Designing a minibinder against a Cellulomonas DUF4265 protein

The target is a DUF4265 domain-containing protein from Cellulomonas, possibly a single domain of the full protein.

Target sequence: MAMFLHVFARSGAALDVDAVAEAAEMAWTGDDPLELDHETDGDQVLRISVPGAGRPITVLVASAEMVKDMVDEVLEEHDQAPEKVVEQIRATKQVVSFEVFPERLDDDGWEVVDAMEMSVARALDGLVVTDDGIYDAHLKQLAP

The site spans two helical stretches, one around E22 and M26 and another from D108 to R122, along with loop residues such as W28, T29 and H138. It mixes nonpolar surface with many acidic side chains.

Starting binder sequence: MSPESEIYRERFRRLKAIDDAEEARRLLEQLLAFLRSAGDERMDFFAEFVERWFAERFPGAVRQ

Structure prediction before any mutation:
Amino acid sequence: MAMFLHVFARSGAALDVDAVAEAAEMAWTGDDPLELDHETDGDQVLRISVPGAGRPITVLVASAEMVKDMVDEVLEEHDQAPEKVVEQIRATKQVVSFEVFPERLDDDGWEVVDAMEMSVARALDGLVVTDDGIYDAHLKQLAP
Amino acid sequence: MSPESEIYRERFRRLKAIDDAEEARRLLEQLLAFLRSAGDERMDFFAEFVERWFAERFPGAVRQ
Repeated sequence: MAMFLHVFARSGAALDVDAVAEAAEMAWTGDDPLELDHETDGDQVLRISVPGAGRPITVLVASAEMVKDMVDEVLEEHDQAPEKVVEQIRATKQVVSFEVFPERLDDDGWEVVDAMEMSVARALDGLVVTDDGIYDAHLKQLAP
Repeated sequence: MSPESEIYRERFRRLKAIDDAEEARRLLEQLLAFLRSAGDERMDFFAEFVERWFAERFPGAVRQ
């Protein structure tokens, strides 16, 4: 079953897909290389195949029209978030999402996901949002 | 991938293979020095990532 992790970014700058791919490759220390697939059909979608995982990690950029709804949902689901976190989420200009299959990833595979999330959050002034909480660009938890 | 990036990956791989926290710390410090000497934003990012990785792997050692 897929899980989605999101970077809610205050920067409207275009995502540097090559930088995300580089973060993945730098974090990956397995013997076999990652396989990278750049989709260029108007969505800035990167697909990363981790050796042995059987399912890819997919990078998605949400359409601008979805951002408000995604912000509203996050704030409803994370209703214990501190006001500073709420204010930053409300200031979101774009959302970058990672589709992962968590039962297919070992520790090395999760390090790839972590590196990509941190890279995007650092580059675009973002917070990482999962079902379990809201995290800063260092993956330190700020809210449940 | 740049030559610096390939050196980083090989050193990080070696670091991950070390079980002893003090030996791992020594290699961590060498890797961080290499990354920070490049004067490159991307290498600074990887220094931060590796530090976070080390703190998770050796949580007792992070308090320094």

This 64-residue minibinder meets the target mainly through helices 1 and 3. All structures and binding effects here come from computation rather than measurement. Each round mutates the best design so far, called the parent, and is judged against it. Mutations always refer to the binder.

Problem 1. In the starting design, S5 rests against target M26, F46 against A23 and M26, and F49 against A27, E111, D114, A115 and M118. What's the verdict on S5N, F46N and F49W together?

Solution. Unfavourable, with far weaker predicted binding, so the parent stays. The variant cannot be placed reliably on the target, leaving its contacts unknown. Polar asparagine may suit the nonpolar patch poorly, and tryptophan may be too bulky, but no one mutation can be blamed.

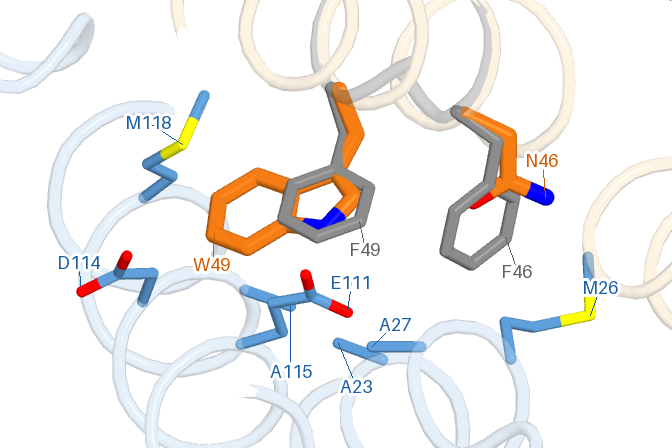
F49W and F46N laid onto the parent's pose, with old side chains in gray, new ones in orange and target residues, including M26, A27 and M118, in blue. Throughout, dashed lines are the polar contacts of just the one model drawn; a bond that most other predictions lack is treated as absent in the text.

Problem 2. Binder R13 lies against target T29 and hydrogen-bonds to its backbone. Does the R13K variant lose affinity for the target?

Solution. No, predicted affinity is preserved, and the parent is kept. Lysine still touches T29 but trades the hydrogen bond for a salt bridge with target D31, while binder M43 gains contact with target M26. The exchange appears roughly even.

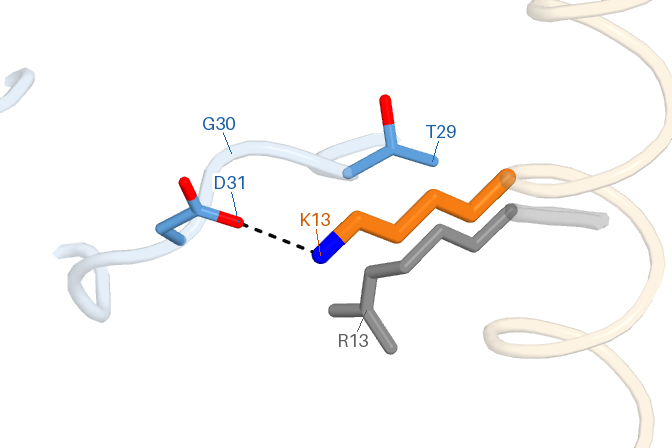
R13K beside target T29, G30 and D31.

Problem 3. The ring of binder F12, in helix 1, also sits against target T29. Does F12S reduce the binder's affinity?

Solution. Yes, modelled affinity seems to decrease, and the mutation is dropped. Serine hardly reaches T29. Binder K16 also loses its salt bridge with target D108, and binder W53 its packing against E111, suggesting that the ring supports the surrounding interface.

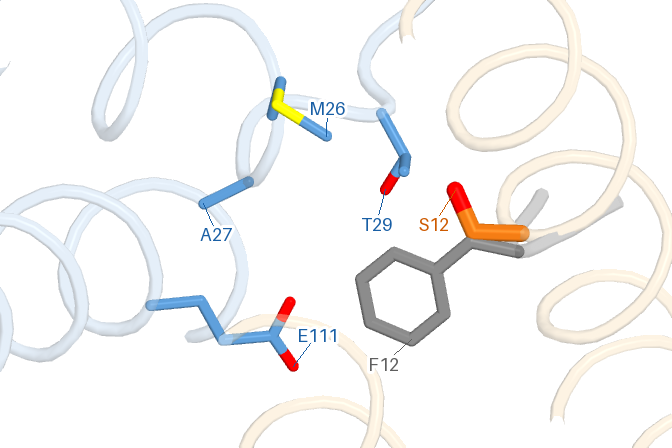
F12S with target M26, A27, T29 and E111.

Problem 4. Binder F34, in helix 2, makes no lasting contact with the target. Suppose someone swaps in F34D. Would that be an upgrade for binding?

Solution. Yes, a large predicted upgrade, and this variant becomes the parent. D34 has no stable target contact either, but the interface shifts. Binder S5 gains a hydrogen bond to target E22, while binder F12 and M43 gain contacts with A27 and M26, respectively. Binder Y8, F46 and F49 lose their respective contacts with target M26, A23 and D114. The helices may settle differently, though the contacts do not explain so large a gain.

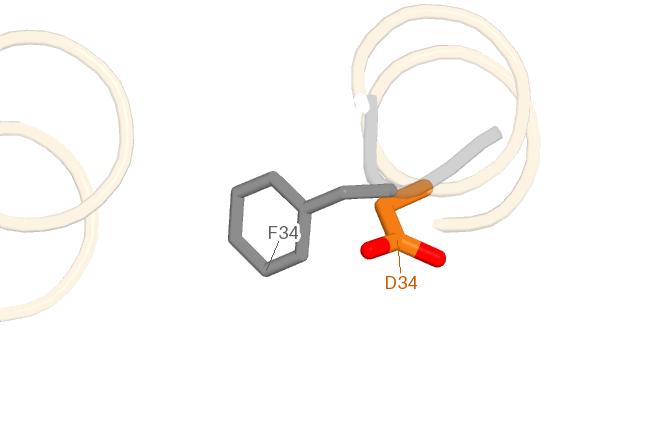
F34D, with no target residue near enough to show.

Problem 5. Binder R9 touches target M26 and hydrogen-bonds to the W28 backbone. In helix 3, F45 covers target A23, A115, M118, S119 and R122, and F49 covers A27, E111, A115 and M118. What's the verdict on R9A, F45I and F49I?

Solution. Unfavourable, with weaker computed binding, so none is kept. A9 retains M26 but lacks the hydrogen bond, I45 reaches only S119 and R122, and I49 gives up A27 and E111 while gaining D114. Either the missing bond or the reduced packing could be responsible.

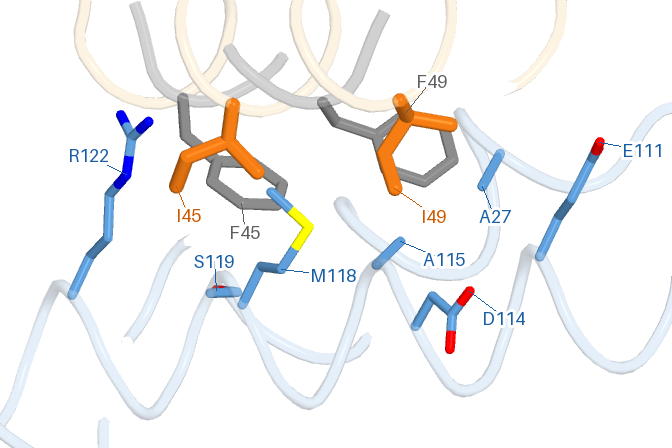
F49I and F45I facing target A27, A115, M118, S119 and R122.

Problem 6. The parent still has R9 lying along target M26 and bonding to the W28 backbone. Does the R9V variant lose affinity?

Solution. Yes, predicted affinity is lost, and R9 stays. Valine touches M26, but its side chain cannot donate a hydrogen bond. Binder S5 also loses target E22 and M26, and binder F12 loses A27. Arginine's long reach to the backbone probably helps hold helix 1 in place.

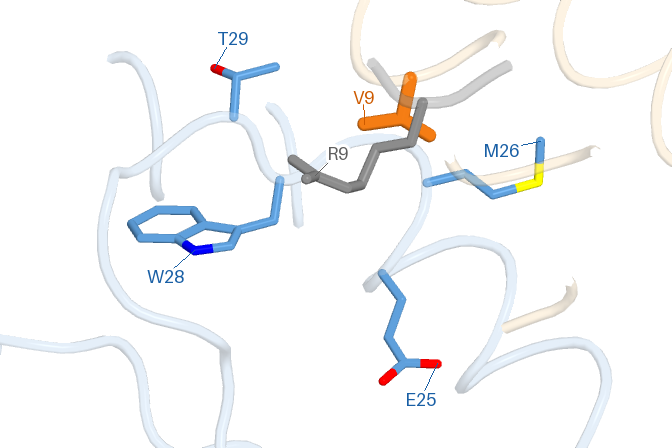
R9V near target E25, M26, W28 and T29.

Problem 7. Binder S5, early in helix 1, hydrogen-bonds to target E22 and touches M26. Does S5T reduce the binder's affinity?

Solution. Yes, computed affinity seems to fall, so the parent stands. Threonine keeps the M26 contact but loses the hydrogen bond. Its branched side chain, generally less comfortable in a helix, may fit this spot poorly.

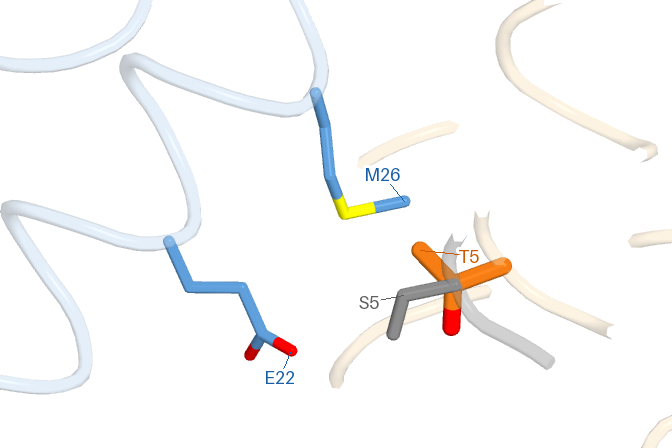
S5T beside target E22 and M26.

Problem 8. Binder S5 contacts target E22 and M26, R13 touches target T29, and F45 spans target A23, A115, M118, S119 and R122. Suppose S5A, R13K and F45V go in together. Would that be an upgrade?

Solution. Yes, a predicted upgrade, and all three join F34D in the new parent. A5 nestles against E22 and M26 without the hydrogen bond, K13 keeps T29 and adds a salt bridge with target D31, and V45 touches only S119 and R122. Binder M1 and E48 gain contacts with target M26 and M118, respectively. The credit cannot be divided, and R13K alone is neutral in round 2, but neither the serine hydroxyl nor the ring at 45 appears essential.

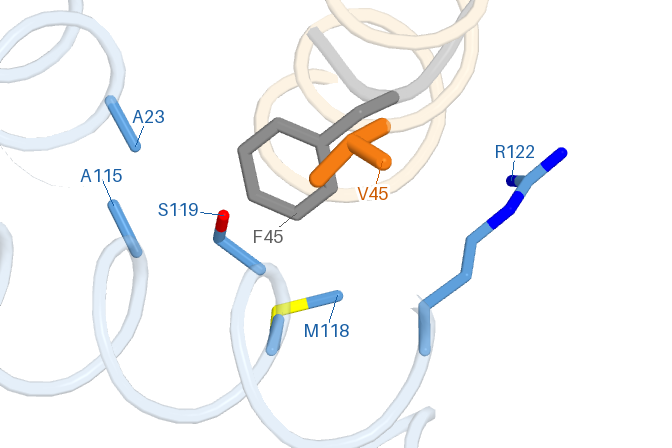
F45V with target A23, A115, M118, S119 and R122.

Problem 9. Binder M1 touches target E25 and M26, while binder D19, in a loop, has no consistent target contact. E48, in helix 3, lies against target M118 and H138, hydrogen-bonds to H138 and forms a salt bridge with R122. What's the verdict on M1L, D19E and E48D?

Solution. Neutral. Predicted binding is essentially unchanged, and the parent stays. L1 adds target E22, and E19 remains uninvolved. The shorter D48 keeps the salt bridge and touches H138 but loses M118 and the hydrogen bond. Binder R42 and D44 gain packing against target E22 and R122, respectively, which may compensate.

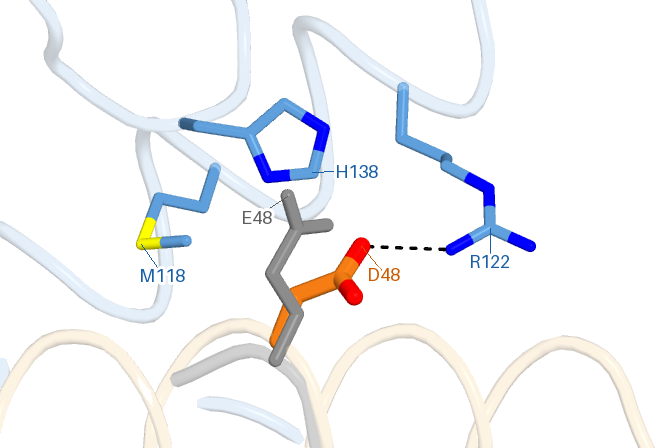
E48D near target M118, R122 and H138.

Problem 10. In this parent, binder Y8 rests on target M26, E41 in helix 3 has no regular target partner, and E48 engages target M118, R122 and H138. Does the variant with Y8F, E41D and E48D lose affinity?

Solution. No, modelled affinity is preserved, though nothing is carried forward. F8 only grazes M26, D41 gains a salt bridge with R122, and D48 again keeps just its salt bridge and H138 packing. Small gains and losses may cancel.

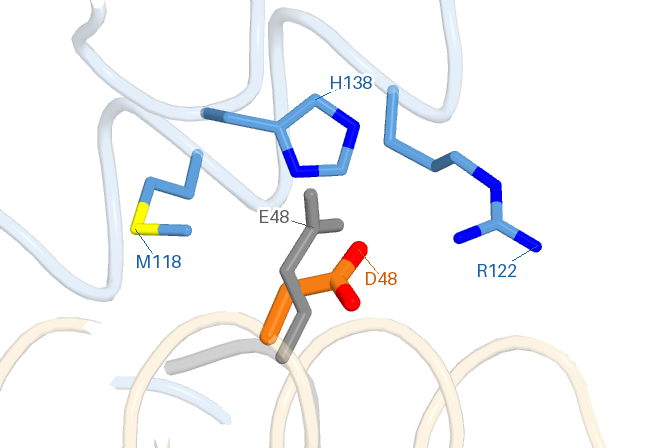
E48D in this combination, with target M118, R122 and H138.

Problem 11. Binder E41 has no persistent contact with the target. Does E41D alone reduce the binder's affinity?

Solution. No, predicted affinity seems steady, and E41 stays. Aspartate again pairs with target R122, to no evident benefit. Perhaps this is because R122 already has binder E48 as a partner, and charged groups must shed water to pair.

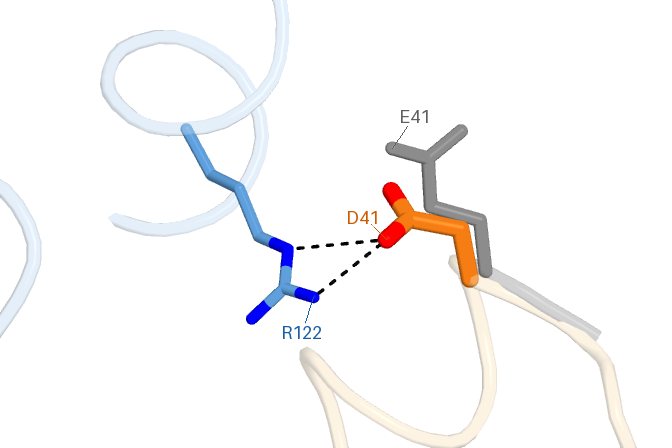
E41D beside target R122.

Problem 12. Binder Y8, in helix 1, leans on target M26. Suppose someone swaps in Y8F alone. Would that be an upgrade?

Solution. No, more of a wash in the prediction, so the parent is kept. Without its hydroxyl, the ring only brushes M26, which suggests that this contact contributes little.

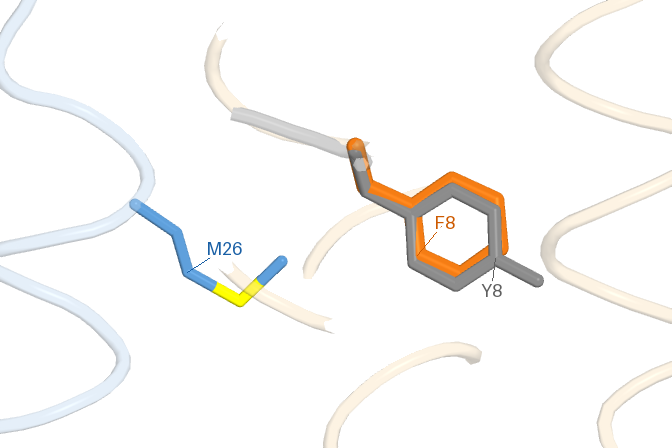
Y8F beside target M26.

Problem 13. Binder M1 touches target E25 and M26, and V45 touches target S119 and R122. K16, in helix 1, lies against and hydrogen-bonds to target T29 while forming salt bridges with D108 and E111. What's the verdict on M1I, K16H and V45G?

Solution. Unfavourable, with far weaker predicted binding, and the parent stays. None of the new residues holds a stable target contact. Binder R42 also loses its salt bridge with target D16, and binder E48 its contact with M118. Histidine, shorter and mostly uncharged, probably cannot replace lysine between two acids, and glycine may loosen helix 3, but the effects are not separated.

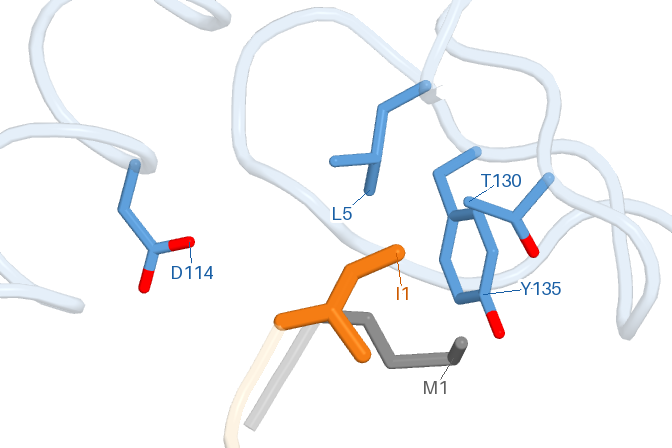
M1I, with the parent laid onto the new pose, near target L5, D114, T130 and Y135.

Problem 14. Binder S2, near the chain's start, skims target E22, and R9 contacts target M26 and the W28 backbone. R42, in helix 3, touches target A19 and forms salt bridges with D16 and E22. Does the variant with S2Y, R9M and R42Y lose affinity?

Solution. Yes, a great deal of predicted affinity is lost, and it is discarded. Y2 still only skims E22, M9 keeps M26 without the backbone bond, and Y42 touches A19 and E22 with no salt bridges. Binder M1, F12 and E48 lose some packing, and binder E56 comes near the like-charged target D114. Removing two arginines that face an acidic target is a plausible cause.

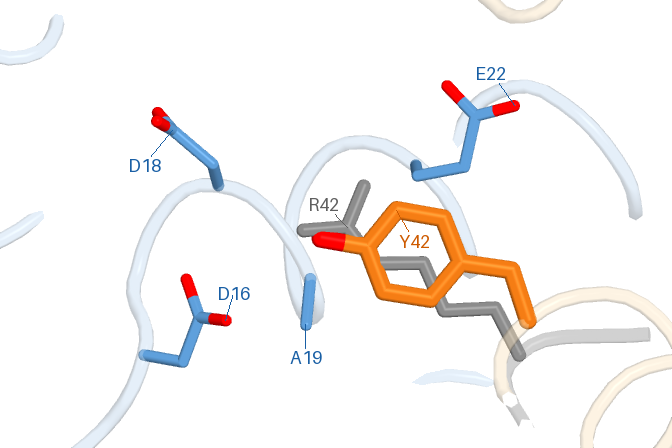
R42Y with target D16, D18, A19 and E22.

Problem 15. In helix 3, binder E48 engages target M118, R122 and H138, and W53 hydrogen-bonds to target E111. Binder R52 pairs with target D114, touches M118 and L139, and bonds to the H138 backbone. Do E48N, R52L and W53R together reduce affinity?

Solution. No, computed affinity seems steady, and the parent remains. N48 keeps only its H138 contacts and L52 only L139, while R53 packs and forms a salt bridge with E111. Binder R9 gains a hydrogen bond to the target E25 backbone, and binder E41 touches R122. These gains may offset the losses, or this region may simply be tolerant.

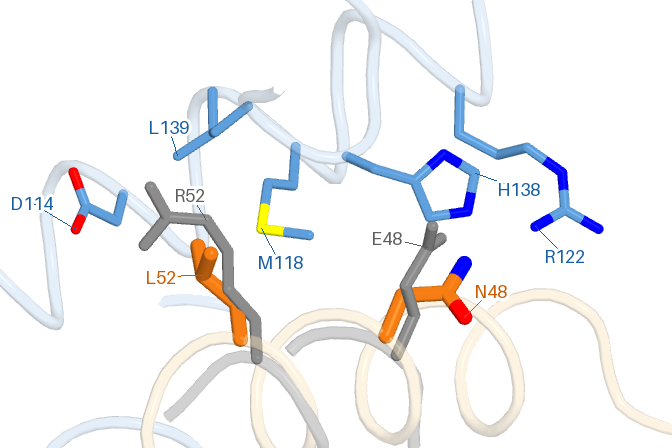
E48N and R52L facing target D114, M118, R122, H138 and L139.

Problem 16. Binder S2 and D44 only graze target E22 and R122, respectively, while K13 touches target T29 and pairs with D31. Suppose someone swaps in S2V, K13N and D44N. Would that be an upgrade?

Solution. No, a large predicted downgrade, so the parent is kept. V2 and N44 remain marginal, and N13 keeps T29 but loses the salt bridge. The lost positive charge may matter, yet arginine does about as well as lysine without that bridge in round 2, so the contacts do not fully explain the drop.

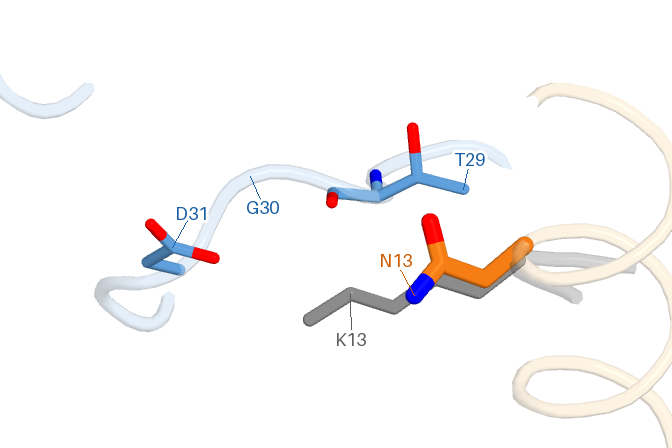
K13N beside target T29, G30 and D31.

The best design overall comes from round 8 and carries S5A, R13K, F34D and F45V. It is predicted to bind far better than the start, with a confidently modelled interface.

Final binder sequence: MSPEAEIYRERFKRLKAIDDAEEARRLLEQLLADLRSAGDERMDVFAEFVERWFAERFPGAVRQ

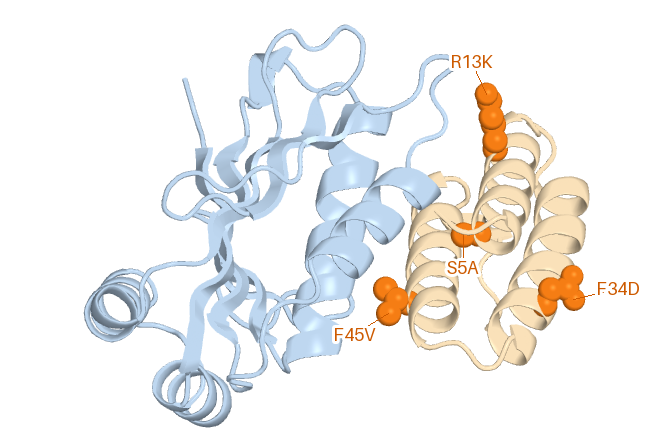
The final complex, with the target in pale blue, the binder in pale orange and side chains that differ from the start as orange spheres.

For this target, the predictions favour a binder that combines nonpolar packing with long, positively charged side chains. On helix 1, that means arginine at 9 to reach the target W28 backbone, phenylalanine at 12 against A27 and T29, lysine or arginine at 13, and lysine at 16 between D108 and E111. On helix 3, the favoured design pairs R42 with target D16 and E22, sets M43 and F46 against target M26, and places F49 over target A27, A115 and M118. The case for keeping K16, R42, F46, F49 and the charge at 13 rests on combined mutations, and M43 is untested.

The predictions also favour aspartate over phenylalanine at binder position 34, away from the interface, and alanine at 5 with valine at 45 when accompanied by K13. Positions 8, 41, 48, 52 and 53 tolerate the substitutions tried, and an extra salt bridge to target R122 brings no predicted gain. The changes to avoid, on this computed evidence, are threonine at 5, a small polar residue in place of F12, any loss of R9's backbone hydrogen bond, and combinations that replace F46 and F49 or strip positive charge from positions 13, 16 or 42.